Scientist: What is the target, and where is the site?

Colleague: It is a MafI family immunity protein from Lelliottia aquatilis, and our nanobody is modelled against a mostly helical patch of it. Nothing here is measured: structures and outcomes alike are computed predictions.

Scientist: The target sequence is: MNANYDKIEKKFGELINSLKEIFTQSELNEVIEFIKHNEFGLAFDTTIDIIIEESKIIDKDTFHLITNLCTAMELDLDNTSNKLSHHVH

The starting nanobody is: QVQLVESGGGLVQAGGSLRLSCAASGISIIGLTMAWYRQDPGKQRALVARITFVGRTKYDDSVKGRFTISRDNAKNTVHLQMNSLKPEDTAVYYCNAKNLGTDRNYWGQGTQVTVSS

A model of the two together, with the target as the first chain:
């Protein structure tokens, strides 16, 4: 099922803004490049991987932006929530 | 505090070029839509050019082909390259930053561009 690309891109914009203080500029630029090319699946996976691999801690507002994006992209919400369970403060 | 500071305005002859710069402090422009607006006396600000957080651009028809908006996220700056300037381009130009998630707008103080014939 195809997601609305304009809606998904805007939700990524909200997420990028919340991650400014957590991700390095290089990490943000990597995610933004995937978004720019409409590689939303890769952008999402890269975001999750960075949080996990770099031991980032995100607040509840950022977590909700991720789960809202996950739902809008029709991805597995339970899997995403489980992966991030120890990264939300 | 968030500040947007424009520079690069001035007096230039028709056919000339100017490069406007907008330096942001107190906020990272990453994730923001950045824009240049112009204001004529007694009128509301009008969009000249905007660039989204991923770099997609939009221009007012009157400046297409002559003006180029760009962003440099590493330097936290946005630019407007203004070529083939006309007297009609004379205005105060304002930098704008918009957060699409919160609908917050931030504005610079403006820089005067004056194009003489």

Numbering is sequential along each chain, with no antibody scheme. How do they meet?

Colleague: In CDR1, the S28 and I30 backbones hydrogen-bond to target K20, and the G31 backbone to target N17. In CDR2, F53 and V54 lie against target I35 and its neighbours, while R56 pairs with target E9. The backbone of framework N73 bonds to target Q25.

Scientist: Call the running best the reference. What does the nanobody edit L32D do?

Colleague: It is predicted to strengthen binding and becomes the reference. This CDR1 leucine only grazes target N17 and K20, whereas aspartate forms a salt bridge with K20, probably the source of the gain. Binder I30 also shifts from target Q25 toward K20 and I32, and binder N99 gains a hydrogen bond to target N17.

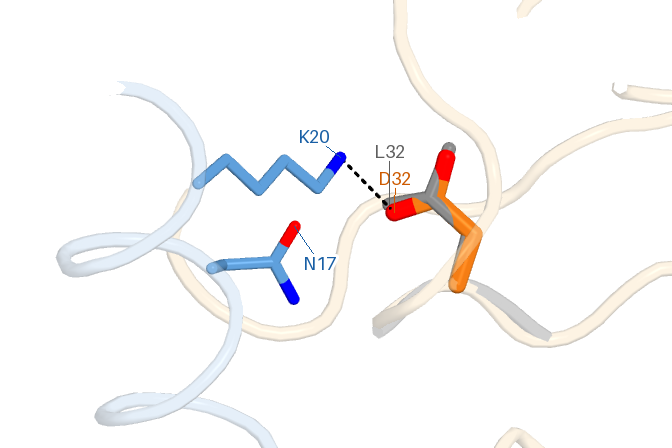
L32D is shown with the old side chain gray, the new one orange, and target N17 and K20 blue. Each close-up shows one of several predicted models, with close polar atoms joined by dashes; some don't hold up in repeat predictions, and the text doesn't count them.

Scientist: And I30L, also in CDR1?

Colleague: That is predicted to weaken binding greatly, so isoleucine stays. Leucine still meets target K20 and L28 but trades I32 for I16, and the binder's D32 salt bridge and N73 hydrogen bond disappear. Side-chain shape seems to matter here, beyond hydrophobicity.

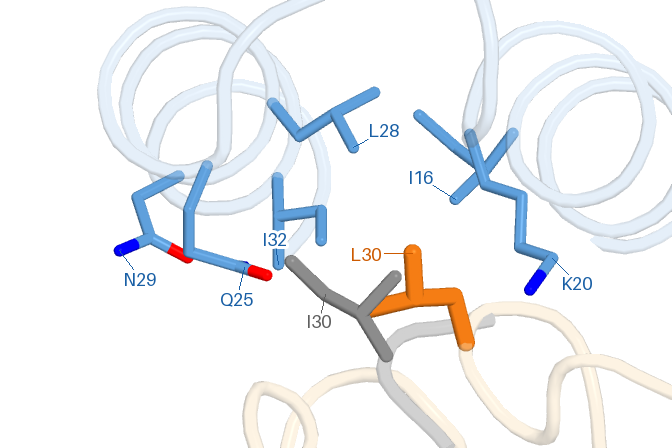
I30L is shown with target I16, K20, L28 and I32.

Scientist: What about F53H in CDR2?

Colleague: Binding is predicted to weaken sharply, and the reference stands. Phenylalanine rests against target E9, F12, G13, I32 and I35. The smaller, more polar histidine may suit that patch poorly, but the variant has no reliable placement to inspect.

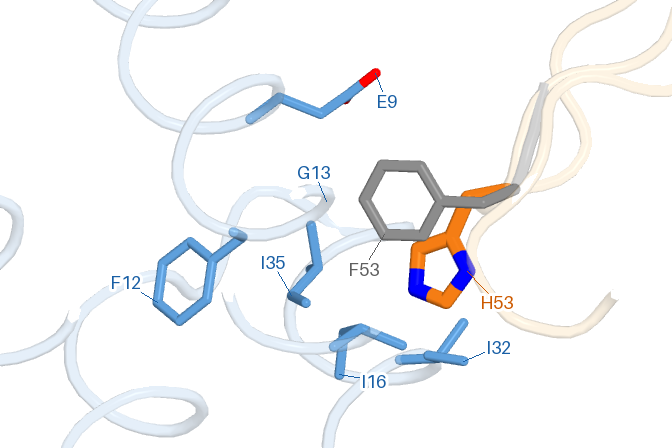
F53H is overlaid on the reference pose beside target E9, F12, G13, I32 and I35.

Scientist: Suppose S28N comes with F53Y?

Colleague: The pair is predicted to strengthen binding, and both are carried forward. Asparagine keeps the backbone bond to target K20 and exchanges packing there for a hydrogen bond to target Q25. Tyrosine preserves most ring contacts, while its hydroxyl allows hydrogen bonds to the target backbone at E9 and G13. Either edit could be responsible.

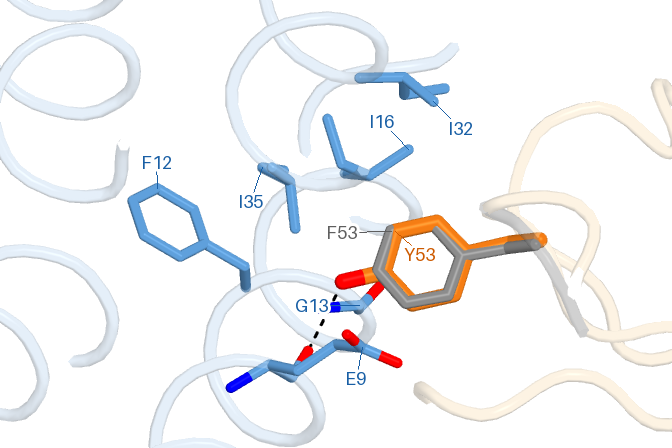
F53Y is shown with target E9, G13, I32 and I35.

Scientist: How do V54D and, in CDR3, L100H fare?

Colleague: They are predicted to weaken binding greatly and are dropped. Valine sits against target I35 and K36, and leucine against target G13. More polar replacements may spoil that packing, though the variant's position is too uncertain to tell.

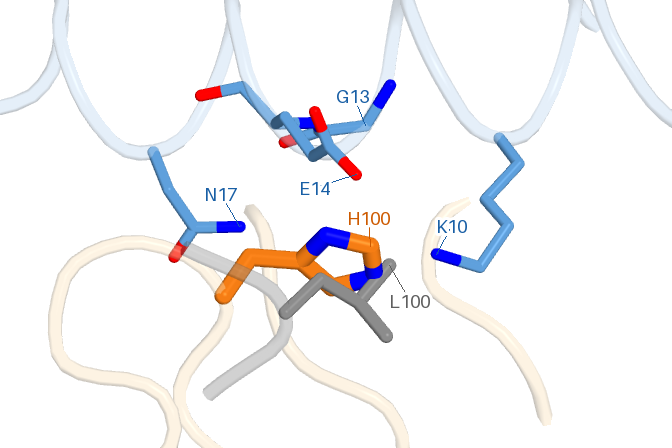
L100H is overlaid on the reference pose near target G13, E14 and N17.

Scientist: And N99D in CDR3?

Colleague: Predicted binding is essentially unchanged, so asparagine remains. Its hydrogen bond to target N17 gives way to a glancing contact, apparently at little cost in this reference.

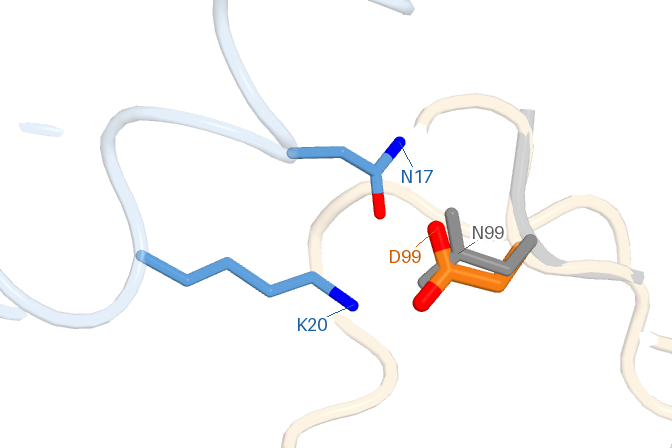
N99D is shown with target N17 and K20.

Scientist: What happens with D32Y and N99R?

Colleague: This trial is predicted to weaken binding severely, and neither edit stays. The reference has binder D32 paired with target K20 and binder N99 bonded to target N17. No dependable complex emerges, but removing an acid and adding a positive charge near that lysine is plausibly unfavorable.

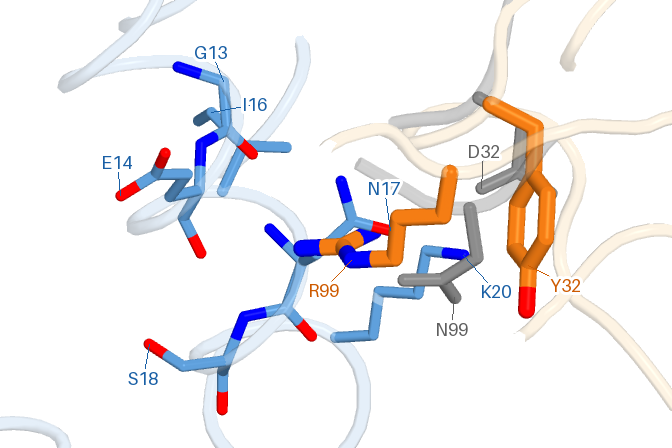
D32Y and N99R are overlaid on the reference pose near target N17 and K20.

Scientist: How about I30M with L100F?

Colleague: A large weakening is predicted, leaving the reference as it is. Isoleucine nestles among target K20, Q25, L28 and I32, and leucine meets target G13. Flexible methionine or bulky phenylalanine could fit badly, but there are no trustworthy new contacts to decide between them.

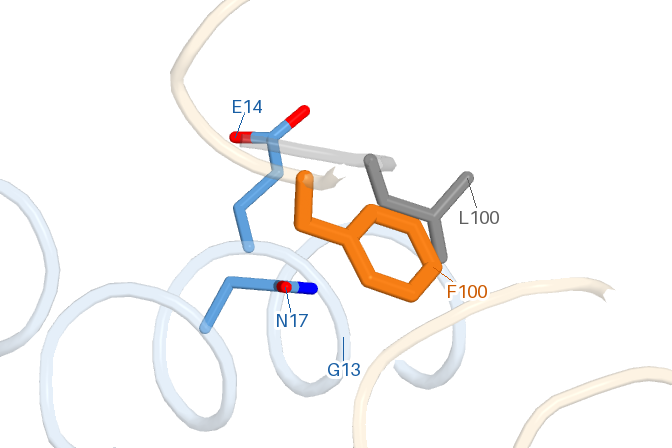
L100F is overlaid on the reference pose beside target G13, E14 and N17.

Scientist: What does K58D do in CDR2?

Colleague: It leaves predicted binding about level and is not adopted here. Neither side chain holds a consistent contact with the target, although binder V54 picks up packing against target E9.

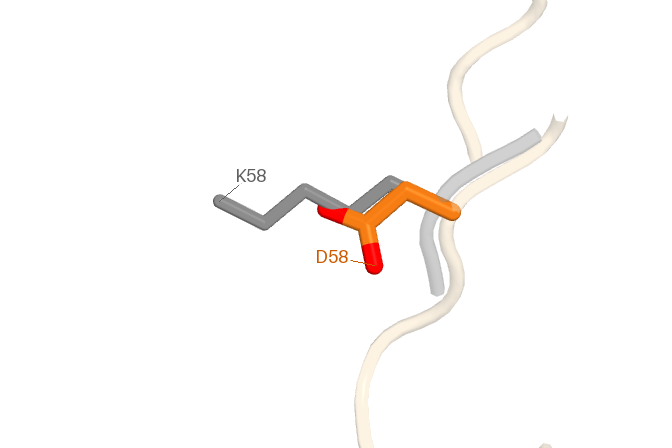
K58D is shown with no target residue close enough to draw.

Scientist: And R56D with L100Q?

Colleague: Together they are predicted to weaken binding, so both are discarded. Arginine forms a salt bridge with target E9 and hydrogen-bonds to target N38 and the K36 backbone. Aspartate instead puts a negative charge beside that glutamate. Glutamine preserves the contact with target G13, so R56D looks the likelier cause, though it is not isolated.

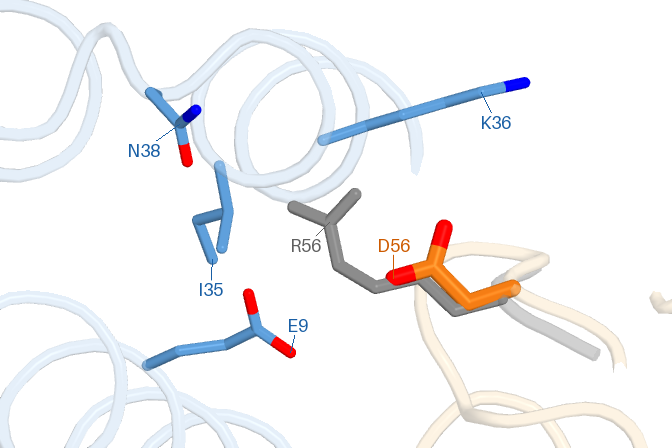
R56D is shown with target E9, K36 and N38.

Scientist: What if K58D is combined with G101E?

Colleague: That is predicted to strengthen binding, and both enter the reference. In CDR3, glycine only brushes target N17, while glutamate lies against target E14 and S18 and hydrogen-bonds to the S18 backbone. K58D still makes no lasting contact and is neutral alone, which points to G101E.

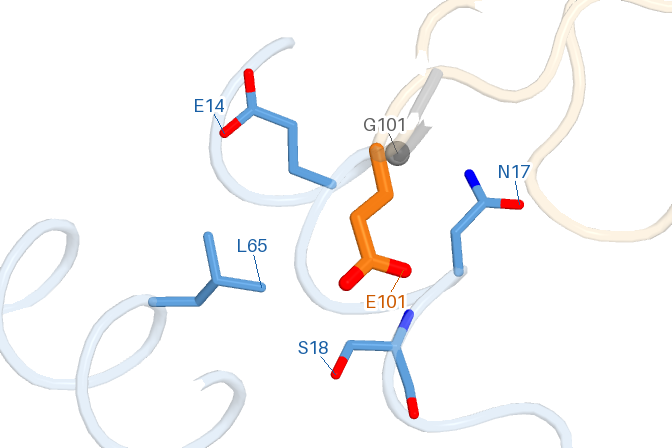
G101E is shown with target E14, N17, S18 and L65.

Scientist: Next, I30V with V54D?

Colleague: Binding is predicted to weaken greatly, and both are set aside. I30V shortens a side chain touching target K20, Q25, L28 and I32, while V54D puts charge where valine meets target I35 and K36. Either might cost packing, but the variant cannot be placed with confidence.

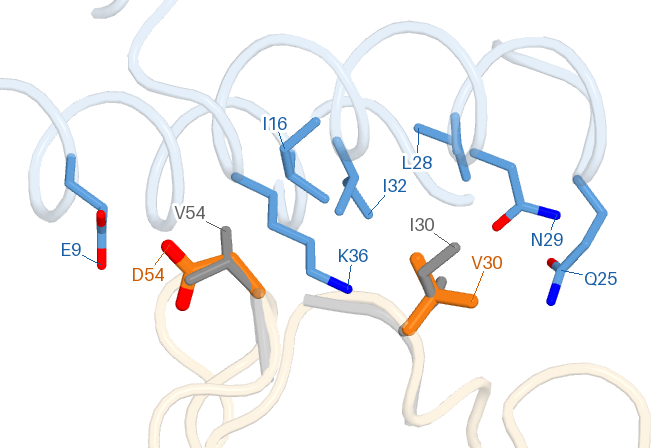
I30V and V54D are overlaid on the reference pose near target Q25, L28, I32 and K36.

Scientist: What does N99D do on the present reference?

Colleague: Now it is predicted to weaken binding sharply, so asparagine is kept. It both bonds to and rests against target N17, while the variant has no reliable placement. Since the earlier, neutral trial, the binder has acquired D58 and E101, so perhaps another acid is too much. An edit's effect can depend on its background.

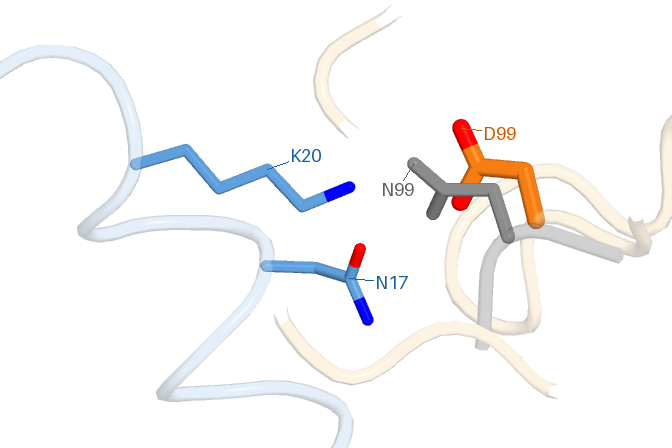
N99D is overlaid on the reference pose beside target N17 and K20.

Scientist: And D32P with L100F?

Colleague: They are predicted to weaken binding severely and are not retained. Proline cannot form the salt bridge to target K20 and restricts the backbone, while phenylalanine adds bulk where leucine meets target G13. With the complex uncertain, these are only possible causes.

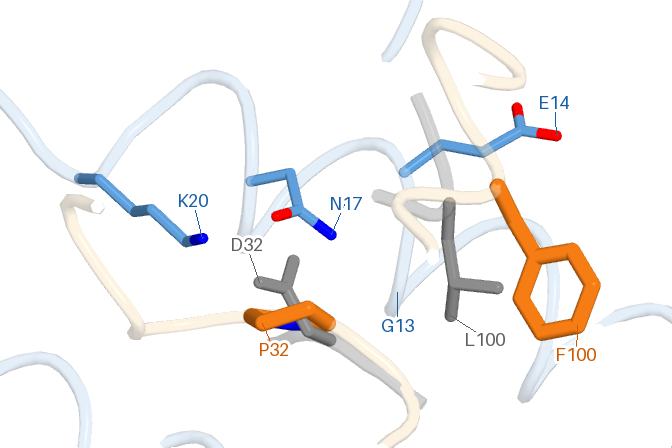
D32P and L100F are overlaid on the reference pose near target G13 and K20.

Scientist: How does G31V with N99S turn out?

Colleague: The prediction is a large weakening, so the reference holds. Glycine's backbone bond to target N17 gives way to valine packing against target G13, I16 and N17, and serine loses asparagine's hold on N17. Binder N28 also loses its bond to target Q25, and target K20 loses its I30 packing and D32 salt bridge. Valine may displace CDR1, although the edits are not separated.

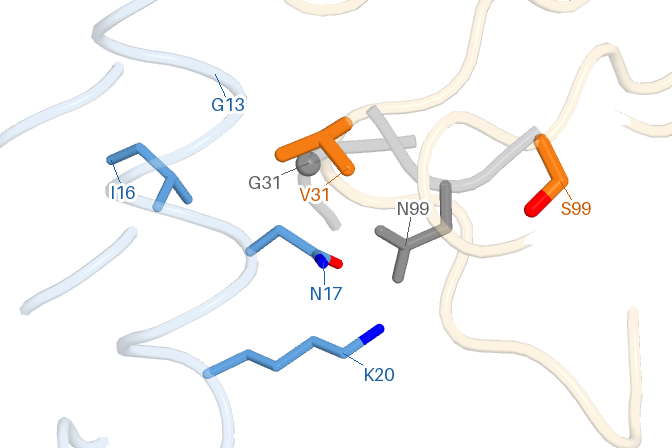
G31V and N99S are shown with target G13, I16, N17 and K20.

Scientist: What about N28T and D32F?

Colleague: This pair is predicted to weaken binding and is dropped. Both new side chains lean on target K20, but the hydrogen bond to target Q25 and the salt bridge go. Binder I30 loses some packing, and binder N73 its backbone bond. The new packing apparently cannot repay those losses.

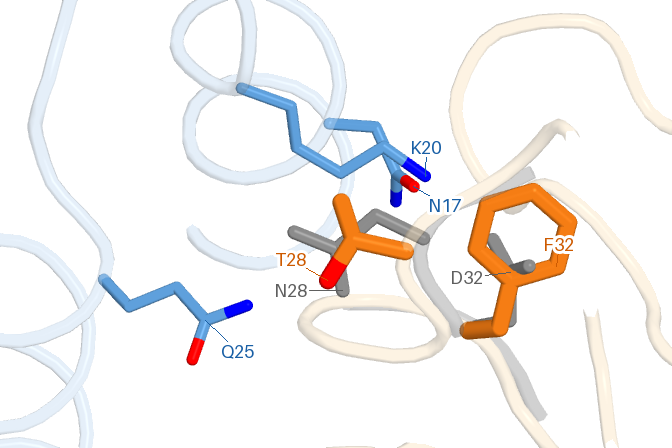
N28T and D32F are shown with target N17, K20 and Q25.

Scientist: And E101L?

Colleague: It is predicted to strengthen binding and becomes the reference. Leucine gives up the hydrogen bond to target S18, but keeps packing against E14 and S18 and adds target N17 and L65. Broader packing probably helps, as may removing a negative charge beside target E14.

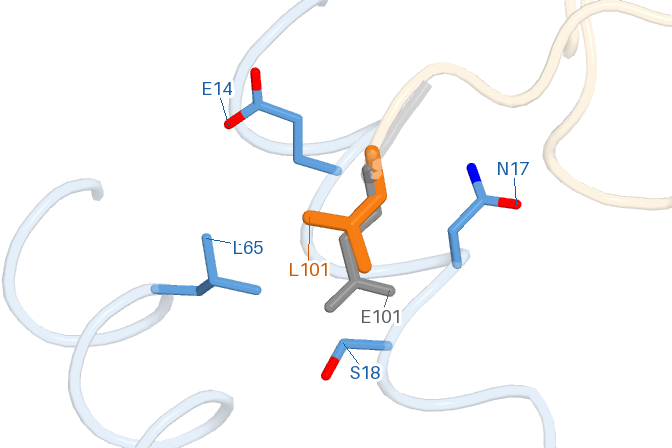
E101L is shown with target E14, N17, S18 and L65.

Scientist: Which design is best overall?

Colleague: The one carrying S28N, L32D, F53Y, K58D and G101L, which is predicted to bind far more strongly than the start, with a confidently modelled interface. Its sequence is: QVQLVESGGGLVQAGGSLRLSCAASGINIIGDTMAWYRQDPGKQRALVARITYVGRTDYDDSVKGRFTISRDNAKNTVHLQMNSLKPEDTAVYYCNAKNLLTDRNYWGQGTQVTVSS

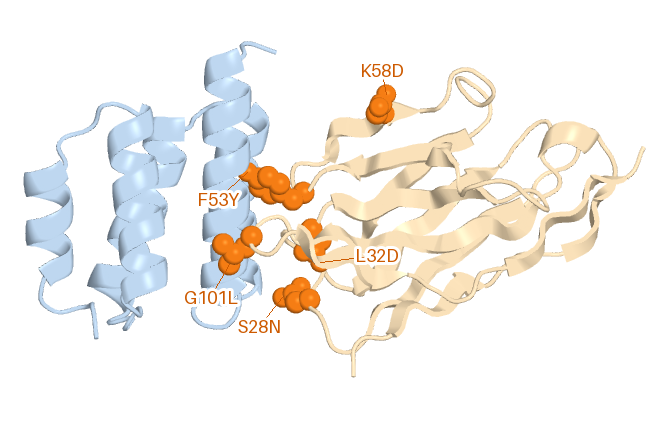
The whole final complex is shown with the target pale blue, the binder pale orange, and side chains that differ from the start as orange spheres.

Scientist: So what does this target want from a binder?

Colleague: In CDR1, the predictions favor isoleucine at 30 against target L28 and I32, glycine at 31 beside target N17, and aspartate at 32 facing target K20. Binder N28 and Y53 are favored as a pair, both adding hydrogen bonds, with the ring covering target I32 and I35. The rest of the CDR2 contact comes from a small hydrophobic valine at 54 and arginine at 56 opposite target E9. In CDR3, they favor asparagine at 99 for target N17, and leucines at 100 and 101 reaching target G13 and L65.

They argue against leucine at binder position 30, histidine at 53, and aspartate at 99 once 58 and 101 are acidic. Acids at 54 or 56, bulk at 31, rings at 100 and losing aspartate at 32 also look unfavorable, though that evidence comes from combined edits.